# Shaping a minibinder to the surface of a cupin protein

The surface covered by this binder consisted mostly of loops, along with a short strand and a bit of helix, and offered aromatic rings, leucines, prolines and exposed backbone. It belonged to a bacterial cupin domain-containing protein. Every structure and binding effect described here was predicted by computation, not measured.

Target sequence: MPFIAHHDAPAFSLHGASFTGLASPTRGATETAVWLVALAPGTPGTPHQLTREEVFIGLEGQASATVGDETHEITPGSALIVPAHTTFTINNHSDAPFRAVAVLPVGGQAMLAGQAPFTPPWAA

Starting binder: NPVRFDPREREIMQRLQQRFLHLLQAFYDYKELADETGDEEYKELAEIYFELAMGYTQLIAEFALRVRRKQRAAQQ

Structure prediction before any mutation:
Amino acid sequence: MPFIAHHDAPAFSLHGASFTGLASPTRGATETAVWLVALAPGTPGTPHQLTREEVFIGLEGQASATVGDETHEITPGSALIVPAHTTFTINNHSDAPFRAVAVLPVGGQAMLAGQAPFTPPWAA
Amino acid sequence: NPVRFDPREREIMQRLQQRFLHLLQAFYDYKELADETGDEEYKELAEIYFELAMGYTQLIAEFALRVRRKQRAAQQ
Repeated sequence: MPFIAHHDAPAFSLHGASFTGLASPTRGATETAVWLVALAPGTPGTPHQLTREEVFIGLEGQASATVGDETHEITPGSALIVPAHTTFTINNHSDAPFRAVAVLPVGGQAMLAGQAPFTPPWAA
Repeated sequence: NPVRFDPREREIMQRLQQRFLHLLQAFYDYKELADETGDEEYKELAEIYFELAMGYTQLIAEFALRVRRKQRAAQQ
């Protein structure tokens, strides 16, 4: 029965964000990838898309999310649904860390403008 | 059935993934310099680093397939 203790979860960093890999194919999941994301204070986001729907659930702090033409604030207990192939950005303009859970179907890939898709390590 | 990576396989995977991320970070660094300066040389370097990072995605996929094939053989 797969169980991922926090001390066994790999940590990754990219472009001002930190990720803690929890559920993924490498760690025994077959359908759902789940990780923790943290944005340091003042971290701007990078516009990107996913090939599958991604859901964020706020745990701590706040962040501004732009999904397509709409902007929303993510706070503890709120959820953001990012549809597949929809450009979005999450920015932490505050002076405190933002933390969230992210959920993506296994096999979902990130797409940066003008670049080939790739599977994020925290989801692989 | 889920593919189970043993501890050594997870270590190898994490090493490959960290190398991918280091190259992808270099892509972002040069992209930012290109945007700030307008210098086409930085844009070209960013593209080179993205291509190198994508090479690591191929290595990662091949390693994952090797683990899956090993696990399938063990189930027979």

The first helix of the 76-residue binder made most of the contacts, helped by the second helix and an N-terminal loop. Each mutant was made from, and compared with, the best sequence so far, called the working design.

## 1. Arg10Ser and Gln18Trp

Arg10Ser with Gln18Trp came out far behind in the prediction. On the binder's first helix, Arg10 had grazed target Thr26, and Gln18 had hydrogen-bonded to the backbone of target Ala11. The mutant could not be placed reliably. A bulky indole may have disrupted that bond, but neither replacement was tested alone.

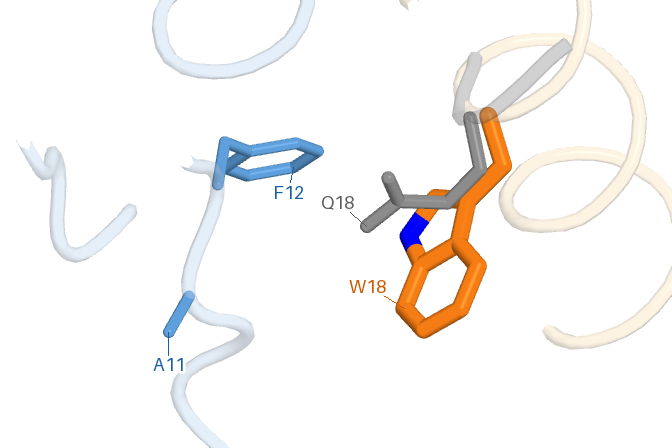
Gln18Trp, with the old side chain gray, the new one orange, and target Ala11 and Phe12 blue. These views use one predicted model apiece and draw its polar contacts as dashes; only those that persist from model to model count as bonds in the text.

## 2. Gln17Glu and Phe20Met

Together, Gln17Glu and Phe20Met were predicted to destabilize the complex greatly. Both original first-helix residues had rested against target Pro121, with binder Phe20 also meeting target Phe118. No dependable binding mode emerged, perhaps because this nonpolar patch gained a neighboring charge and lost an aromatic partner.

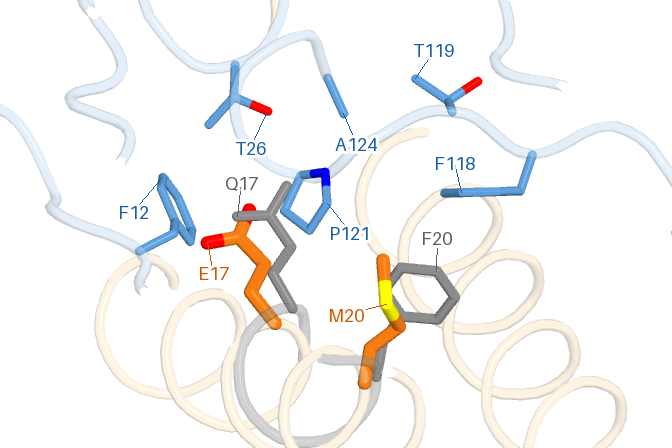
Gln17Glu and Phe20Met, shown with target residues including Phe12, Phe118 and Pro121.

## 3. Phe50Trp and Arg66Lys

With Phe50Trp and Arg66Lys, both in the second helix, predicted affinity decreased. Binder Phe50 had lain against target Gln115; tryptophan added a hydrogen bond to it and reached target Leu112, Ala116 and Phe118. Position 66 made no lasting contact either way. Binder Glu32 lost its hydrogen bond to target His15, which may have outweighed the extra packing.

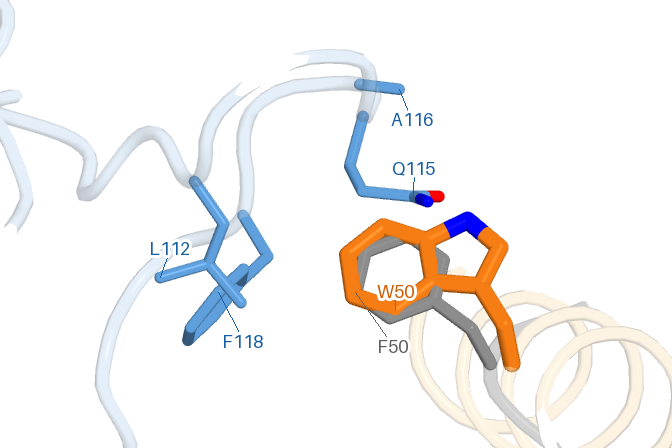
Phe50Trp beside target Leu112, Gln115, Ala116 and Phe118.

## 4. Arg10Met and Leu21Phe

The mutant carrying Arg10Met and Leu21Phe was expected to be a much weaker binder. While binder Arg10 was peripheral, Leu21 of the first helix had nestled among target Phe12, Leu14, Pro121 and Trp122. The mutant's placement was uncertain, though a rigid ring plausibly fitted that hollow poorly.

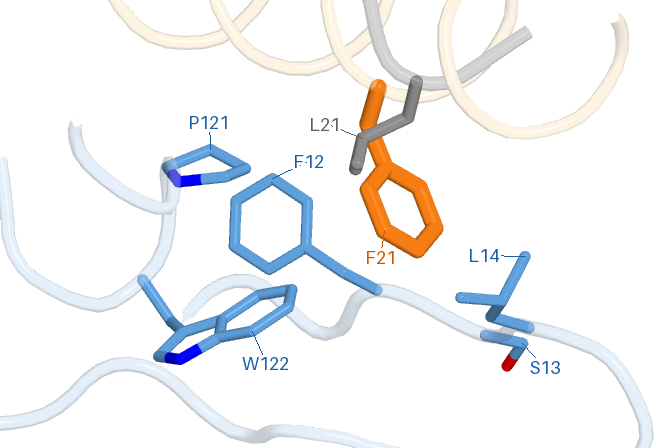
Leu21Phe with target Phe12, Leu14, Pro121 and Trp122.

## 5. Tyr28Val and Met54Gln

Tyr28Val plus Met54Gln sharply decreased predicted affinity. Binder Tyr28, on the first helix, had spanned target Leu14, His15, Thr46 and Leu112, while Met54, on the second, had touched target Phe118. No convincing complex formed. Shortening one side chain and making the other polar probably removed hydrophobic cover.

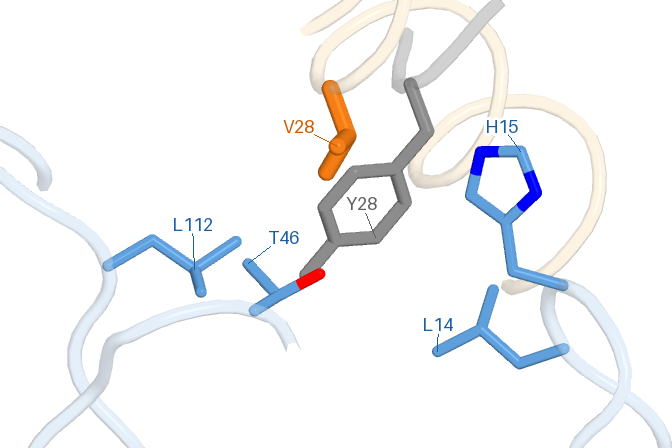
Tyr28Val with target Leu14, His15, Thr46 and Leu112.

## 6. Phe5Thr and Gln17Leu

Combining Phe5Thr and Gln17Leu left the mutant far behind in the prediction. Phe5, in the binder's loop, had leaned on target Thr26, and binder Gln17 on target Pro121. Without a trustworthy structure, the cost of losing the ring could not be separated from that of losing the amide.

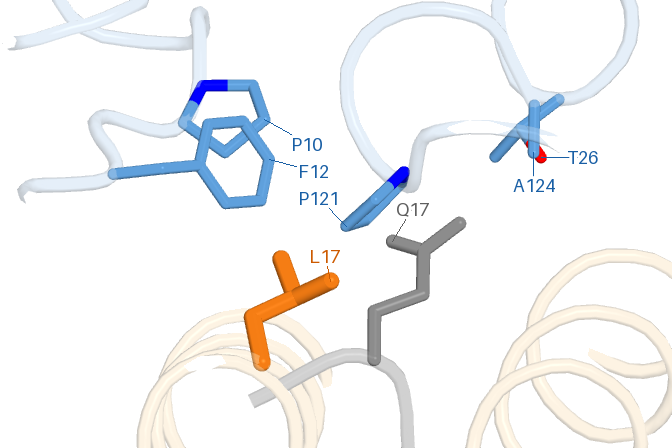
Gln17Leu, shown with target residues including Phe12, Thr26 and Pro121.

## 7. Gln17Gly and Gln18Lys

Gln17Gly and Gln18Lys were predicted to destabilize the complex severely. These adjacent glutamines had engaged target Pro121 and the target's Ala11 backbone, respectively, and the mutant found no well-defined position. Glycine may have loosened the helix, and lysine may have been a poor stand-in for a neutral amide.

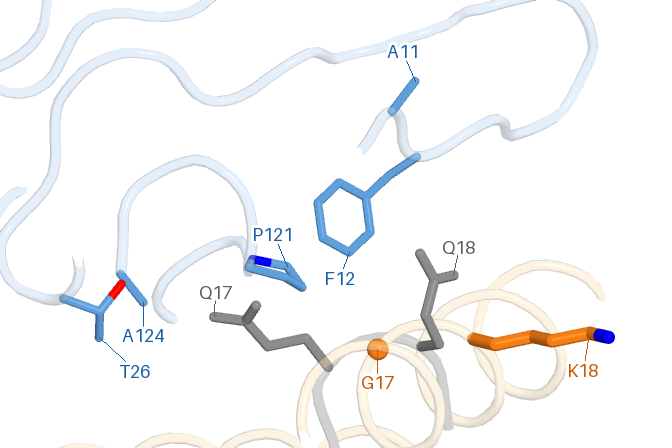
Gln17Gly and Gln18Lys near target Ala11, Phe12 and Pro121.

## 8. Gln17Leu and Gln25Leu

Pairing Gln17Leu with Gln25Leu gave what was expected to be a far weaker binder, with no reliable bound arrangement. Binder Gln17 had met target Pro121, and Gln25, further along the helix, had hydrogen-bonded to the backbone of target His15. A leucine side chain cannot make that bond, which may explain part of the loss.

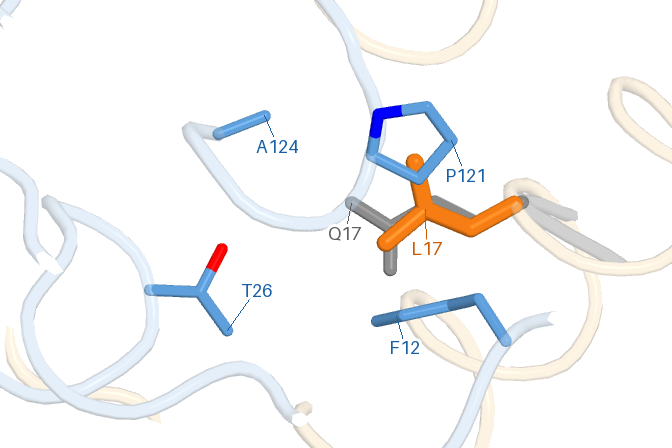
Gln17Leu laid onto the earlier design's pose, with target Phe12, Thr26, Pro121 and Ala124.

## 9. Ala64Gln

Ala64Gln increased predicted affinity, and this mutant replaced the starting sequence as the working design. The second-helix alanine had made no persistent contact, whereas the longer glutamine just reached target Ala124. Meanwhile, binder Gln14 lost its packing against target Pro10. These contacts did not clearly explain the gain.

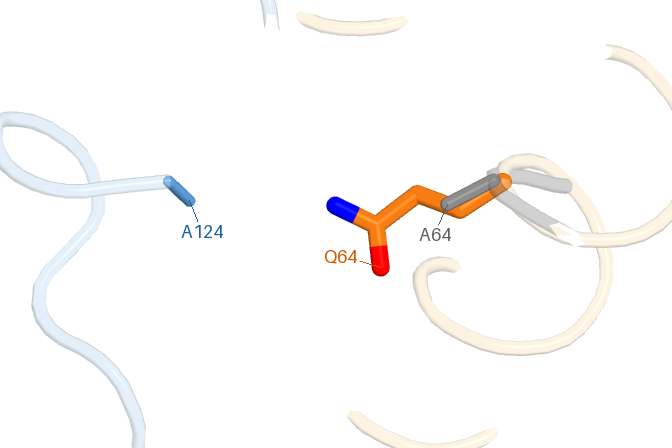
Ala64Gln and target Ala124.

## 10. Leu21Ile and Gln64Ile

After Leu21Ile and Gln64Ile, predicted affinity fell steeply. In the working design, Leu21 had contacted target Phe12, Leu14 and Pro121, and binder Gln64 had brushed target Ala124. The mutant had no credible placement. Isoleucine branches close to the backbone, which may have suited neither the hollow nor the helices.

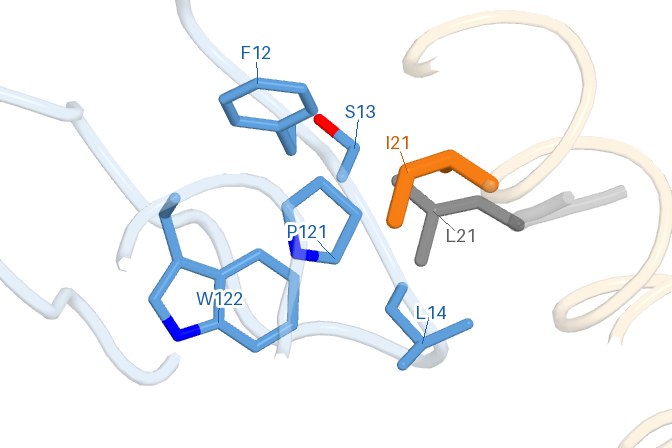
Leu21Ile with target Phe12, Leu14, Pro121 and Trp122.

## 11. Phe20Tyr and Tyr28His

Phe20Tyr with Tyr28His finished far behind in the prediction. Binder Phe20 had covered target Phe118 and Pro121, and binder Tyr28 the patch around target Leu14 and Leu112. The new contacts could not be established. Both positions stayed aromatic, suggesting that ring size or polarity mattered at one or both.

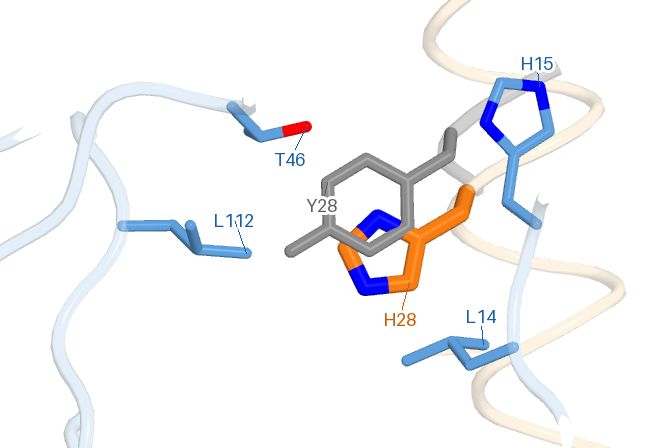
Tyr28His beside target Leu14, His15, Thr46 and Leu112.

## 12. Gln17Gly

On its own, Gln17Gly was predicted to destabilize the complex. Glutamine had pressed against target Pro121; glycine only skimmed it and target Phe12. Binder Met13 and Gln14 gained packing, but binder Leu24, Gln25 and Phe27 lost interactions with target Leu14, His15 and Leu112, respectively. The glutamine may therefore have helped seat the whole helix.

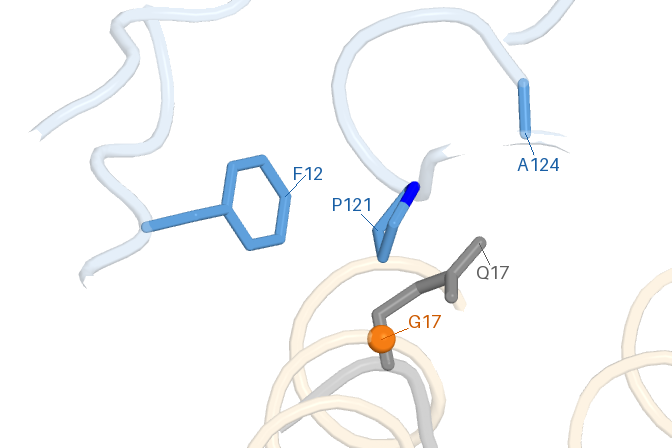
Gln17Gly with target Phe12, Pro121 and Ala124.

## 13. Leu21Met

Leu21Met caused a large decrease in predicted affinity. Methionine kept target Phe12 and Pro121 as partners but traded target Leu14 for Trp122. Although binder Gln17 gained a hydrogen bond to the target's Pro121 backbone, binder Leu24, Tyr28 and Glu32 lost their respective interactions with target Leu14, Thr46 and His15. Leucine's shape seemed to matter beyond its hydrophobicity.

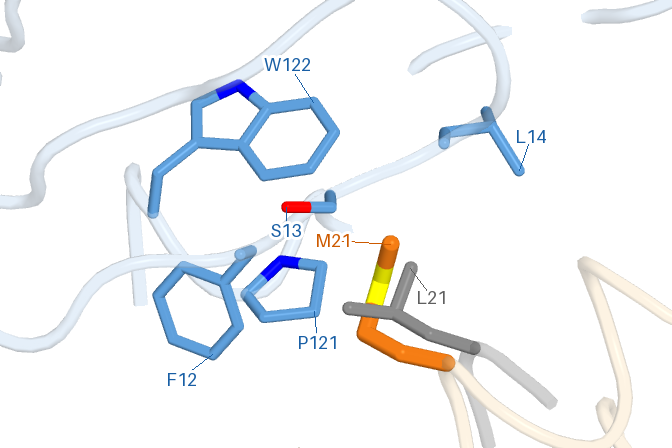
Leu21Met among target Phe12, Leu14, Pro121 and Trp122.

## 14. Leu24Arg

The Leu24Arg mutant was expected to bind much more weakly. This first-helix leucine had bridged target Leu14 and Phe118, and with arginine no clear complex emerged. Burying a long, charged side chain between nonpolar ones was the likely difficulty.

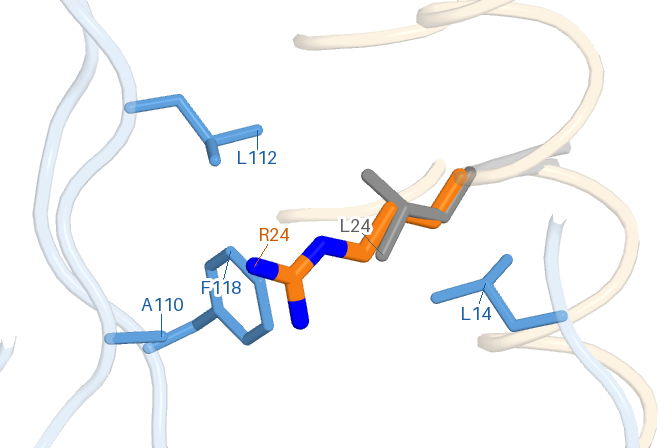
Leu24Arg laid onto the earlier design's pose, with target Leu14, Ala110, Leu112 and Phe118.

## 15. Tyr28Thr

Tyr28Thr came out behind in the prediction. Threonine hydrogen-bonded to target His15 but gave up the ring's packing across target Leu14, His15, Thr46 and Leu112. Binder Leu24, Glu32 and Phe50 also lost interactions. The new polar bond apparently could not compensate for a broad aromatic face.

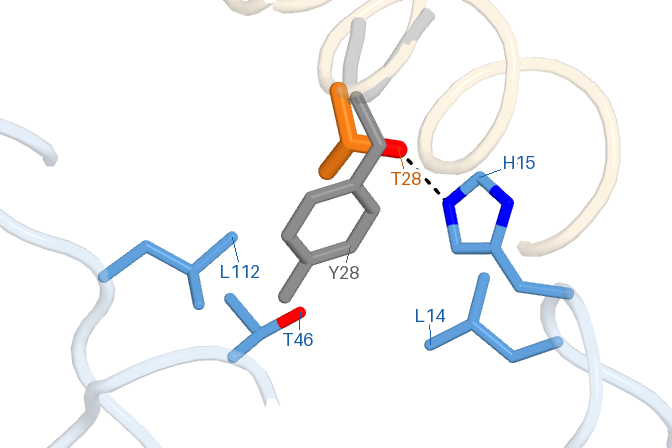
Tyr28Thr near target Leu14, His15, Thr46 and Leu112.

## 16. Phe5Ser

Phe5Ser was predicted to destabilize the complex strongly. The phenyl ring had rested on target Thr26, whereas serine held no stable contact. Binder Gln64 gained a hydrogen bond to that threonine, but this did not rescue the mutant, suggesting that the ring had anchored the binder's loop.

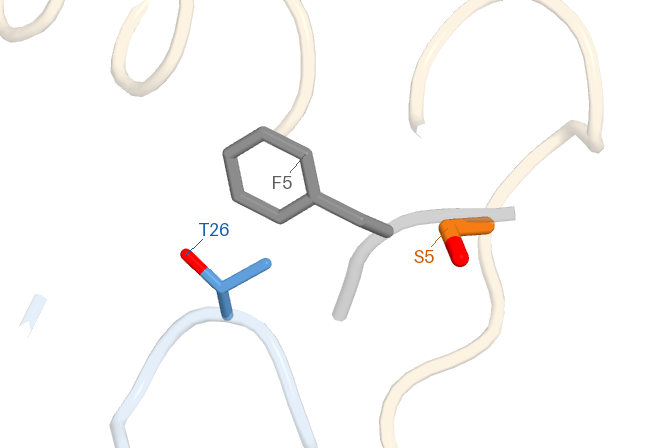
Phe5Ser and target Thr26.

## 17. Gln14Tyr and Gln25Glu

Gln14Tyr and Gln25Glu, both in the first helix, were predicted to stabilize the complex and joined the working design. Tyrosine preserved glutamine's packing against target Phe12 and its hydrogen bond to the target's Ala11 backbone, and also reached target Pro10. Binder Glu25 kept the bond to the target's His15 backbone, while binder Gln17 gained one to the backbone of target Pro121. Aromatic rings pack well against proline, a plausible contribution, although neither replacement was isolated.

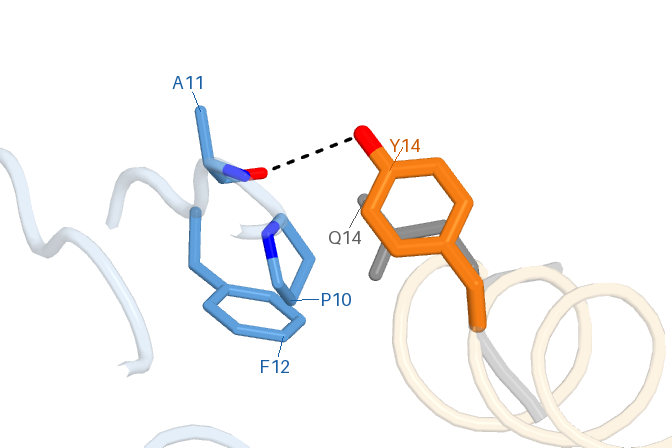
Gln14Tyr with target Pro10, Ala11 and Phe12.

## 18. Arg10Glu and Tyr28Phe

Arg10Glu with Tyr28Phe came out ahead in the prediction, and both were kept. Phenylalanine retained tyrosine's contacts with target Leu14, His15, Thr46 and Leu112, so the hydroxyl appeared dispensable. Binder Glu10 still grazed target Thr26 and now also target Arg27, possibly turning charge repulsion into attraction. Binder Arg68 gained a hydrogen bond to the target's Pro25 backbone, while binder Gln18 lost its bond to target Ala11. Either replacement could have produced the gain.

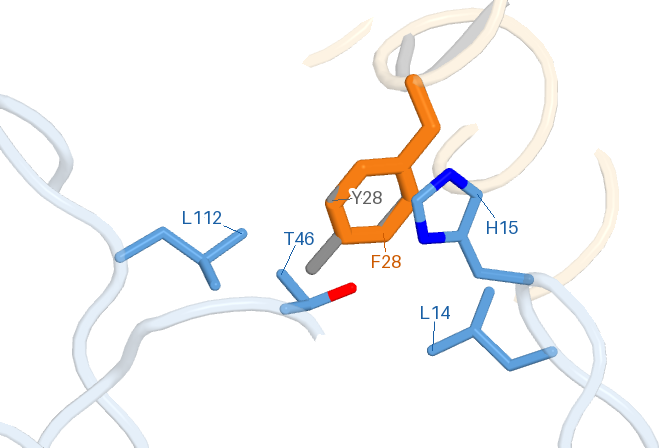
Tyr28Phe with target Leu14, His15, Thr46 and Leu112.

## What this target wants from a binder

The best design carried Arg10Glu, Gln14Tyr, Gln25Glu, Tyr28Phe and Ala64Gln, and was expected to be a much stronger binder than the starting sequence.

Final binder: NPVRFDPREEEIMYRLQQRFLHLLEAFFDYKELADETGDEEYKELAEIYFELAMGYTQLIAEFQLRVRRKQRAAQQ

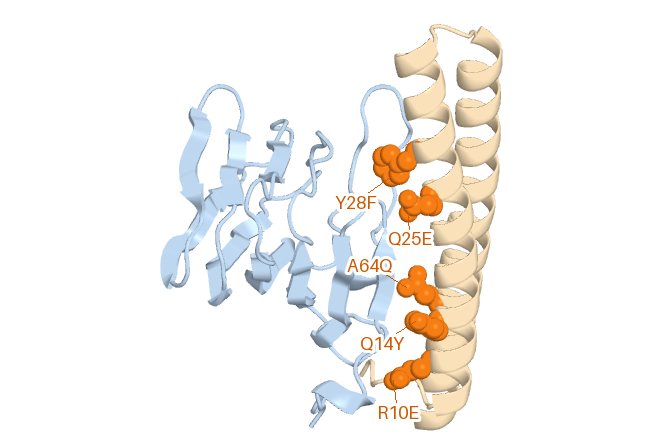
The final complex, with the target pale blue, the binder pale orange, and side chains that differ from the start as orange spheres.

The predictions favored a closely fitted nonpolar face on the binder's first helix. It had leucine at 21 among target Phe12, Leu14, Pro121 and Trp122, leucine at 24 between target Leu14 and Phe118, and phenylalanine or tyrosine at 28. Binder Phe20, Phe50 and Met54 also covered target Phe118, though they were changed only in double mutants. In the loop, the predictions favored keeping binder Phe5 against target Thr26.

Around this core, the favored design hydrogen-bonded to the target's backbone through its Arg4, Tyr14, Gln17, Glu25 and Arg68, and to target His15 through its Glu32. Glutamine was preferred over alanine at binder position 64, and glutamate at 10 belonged to a favorable pair. On the binder, the predictions argued against methionine at 21, arginine at 24, glycine at 17, and small polar side chains at 5 or 28.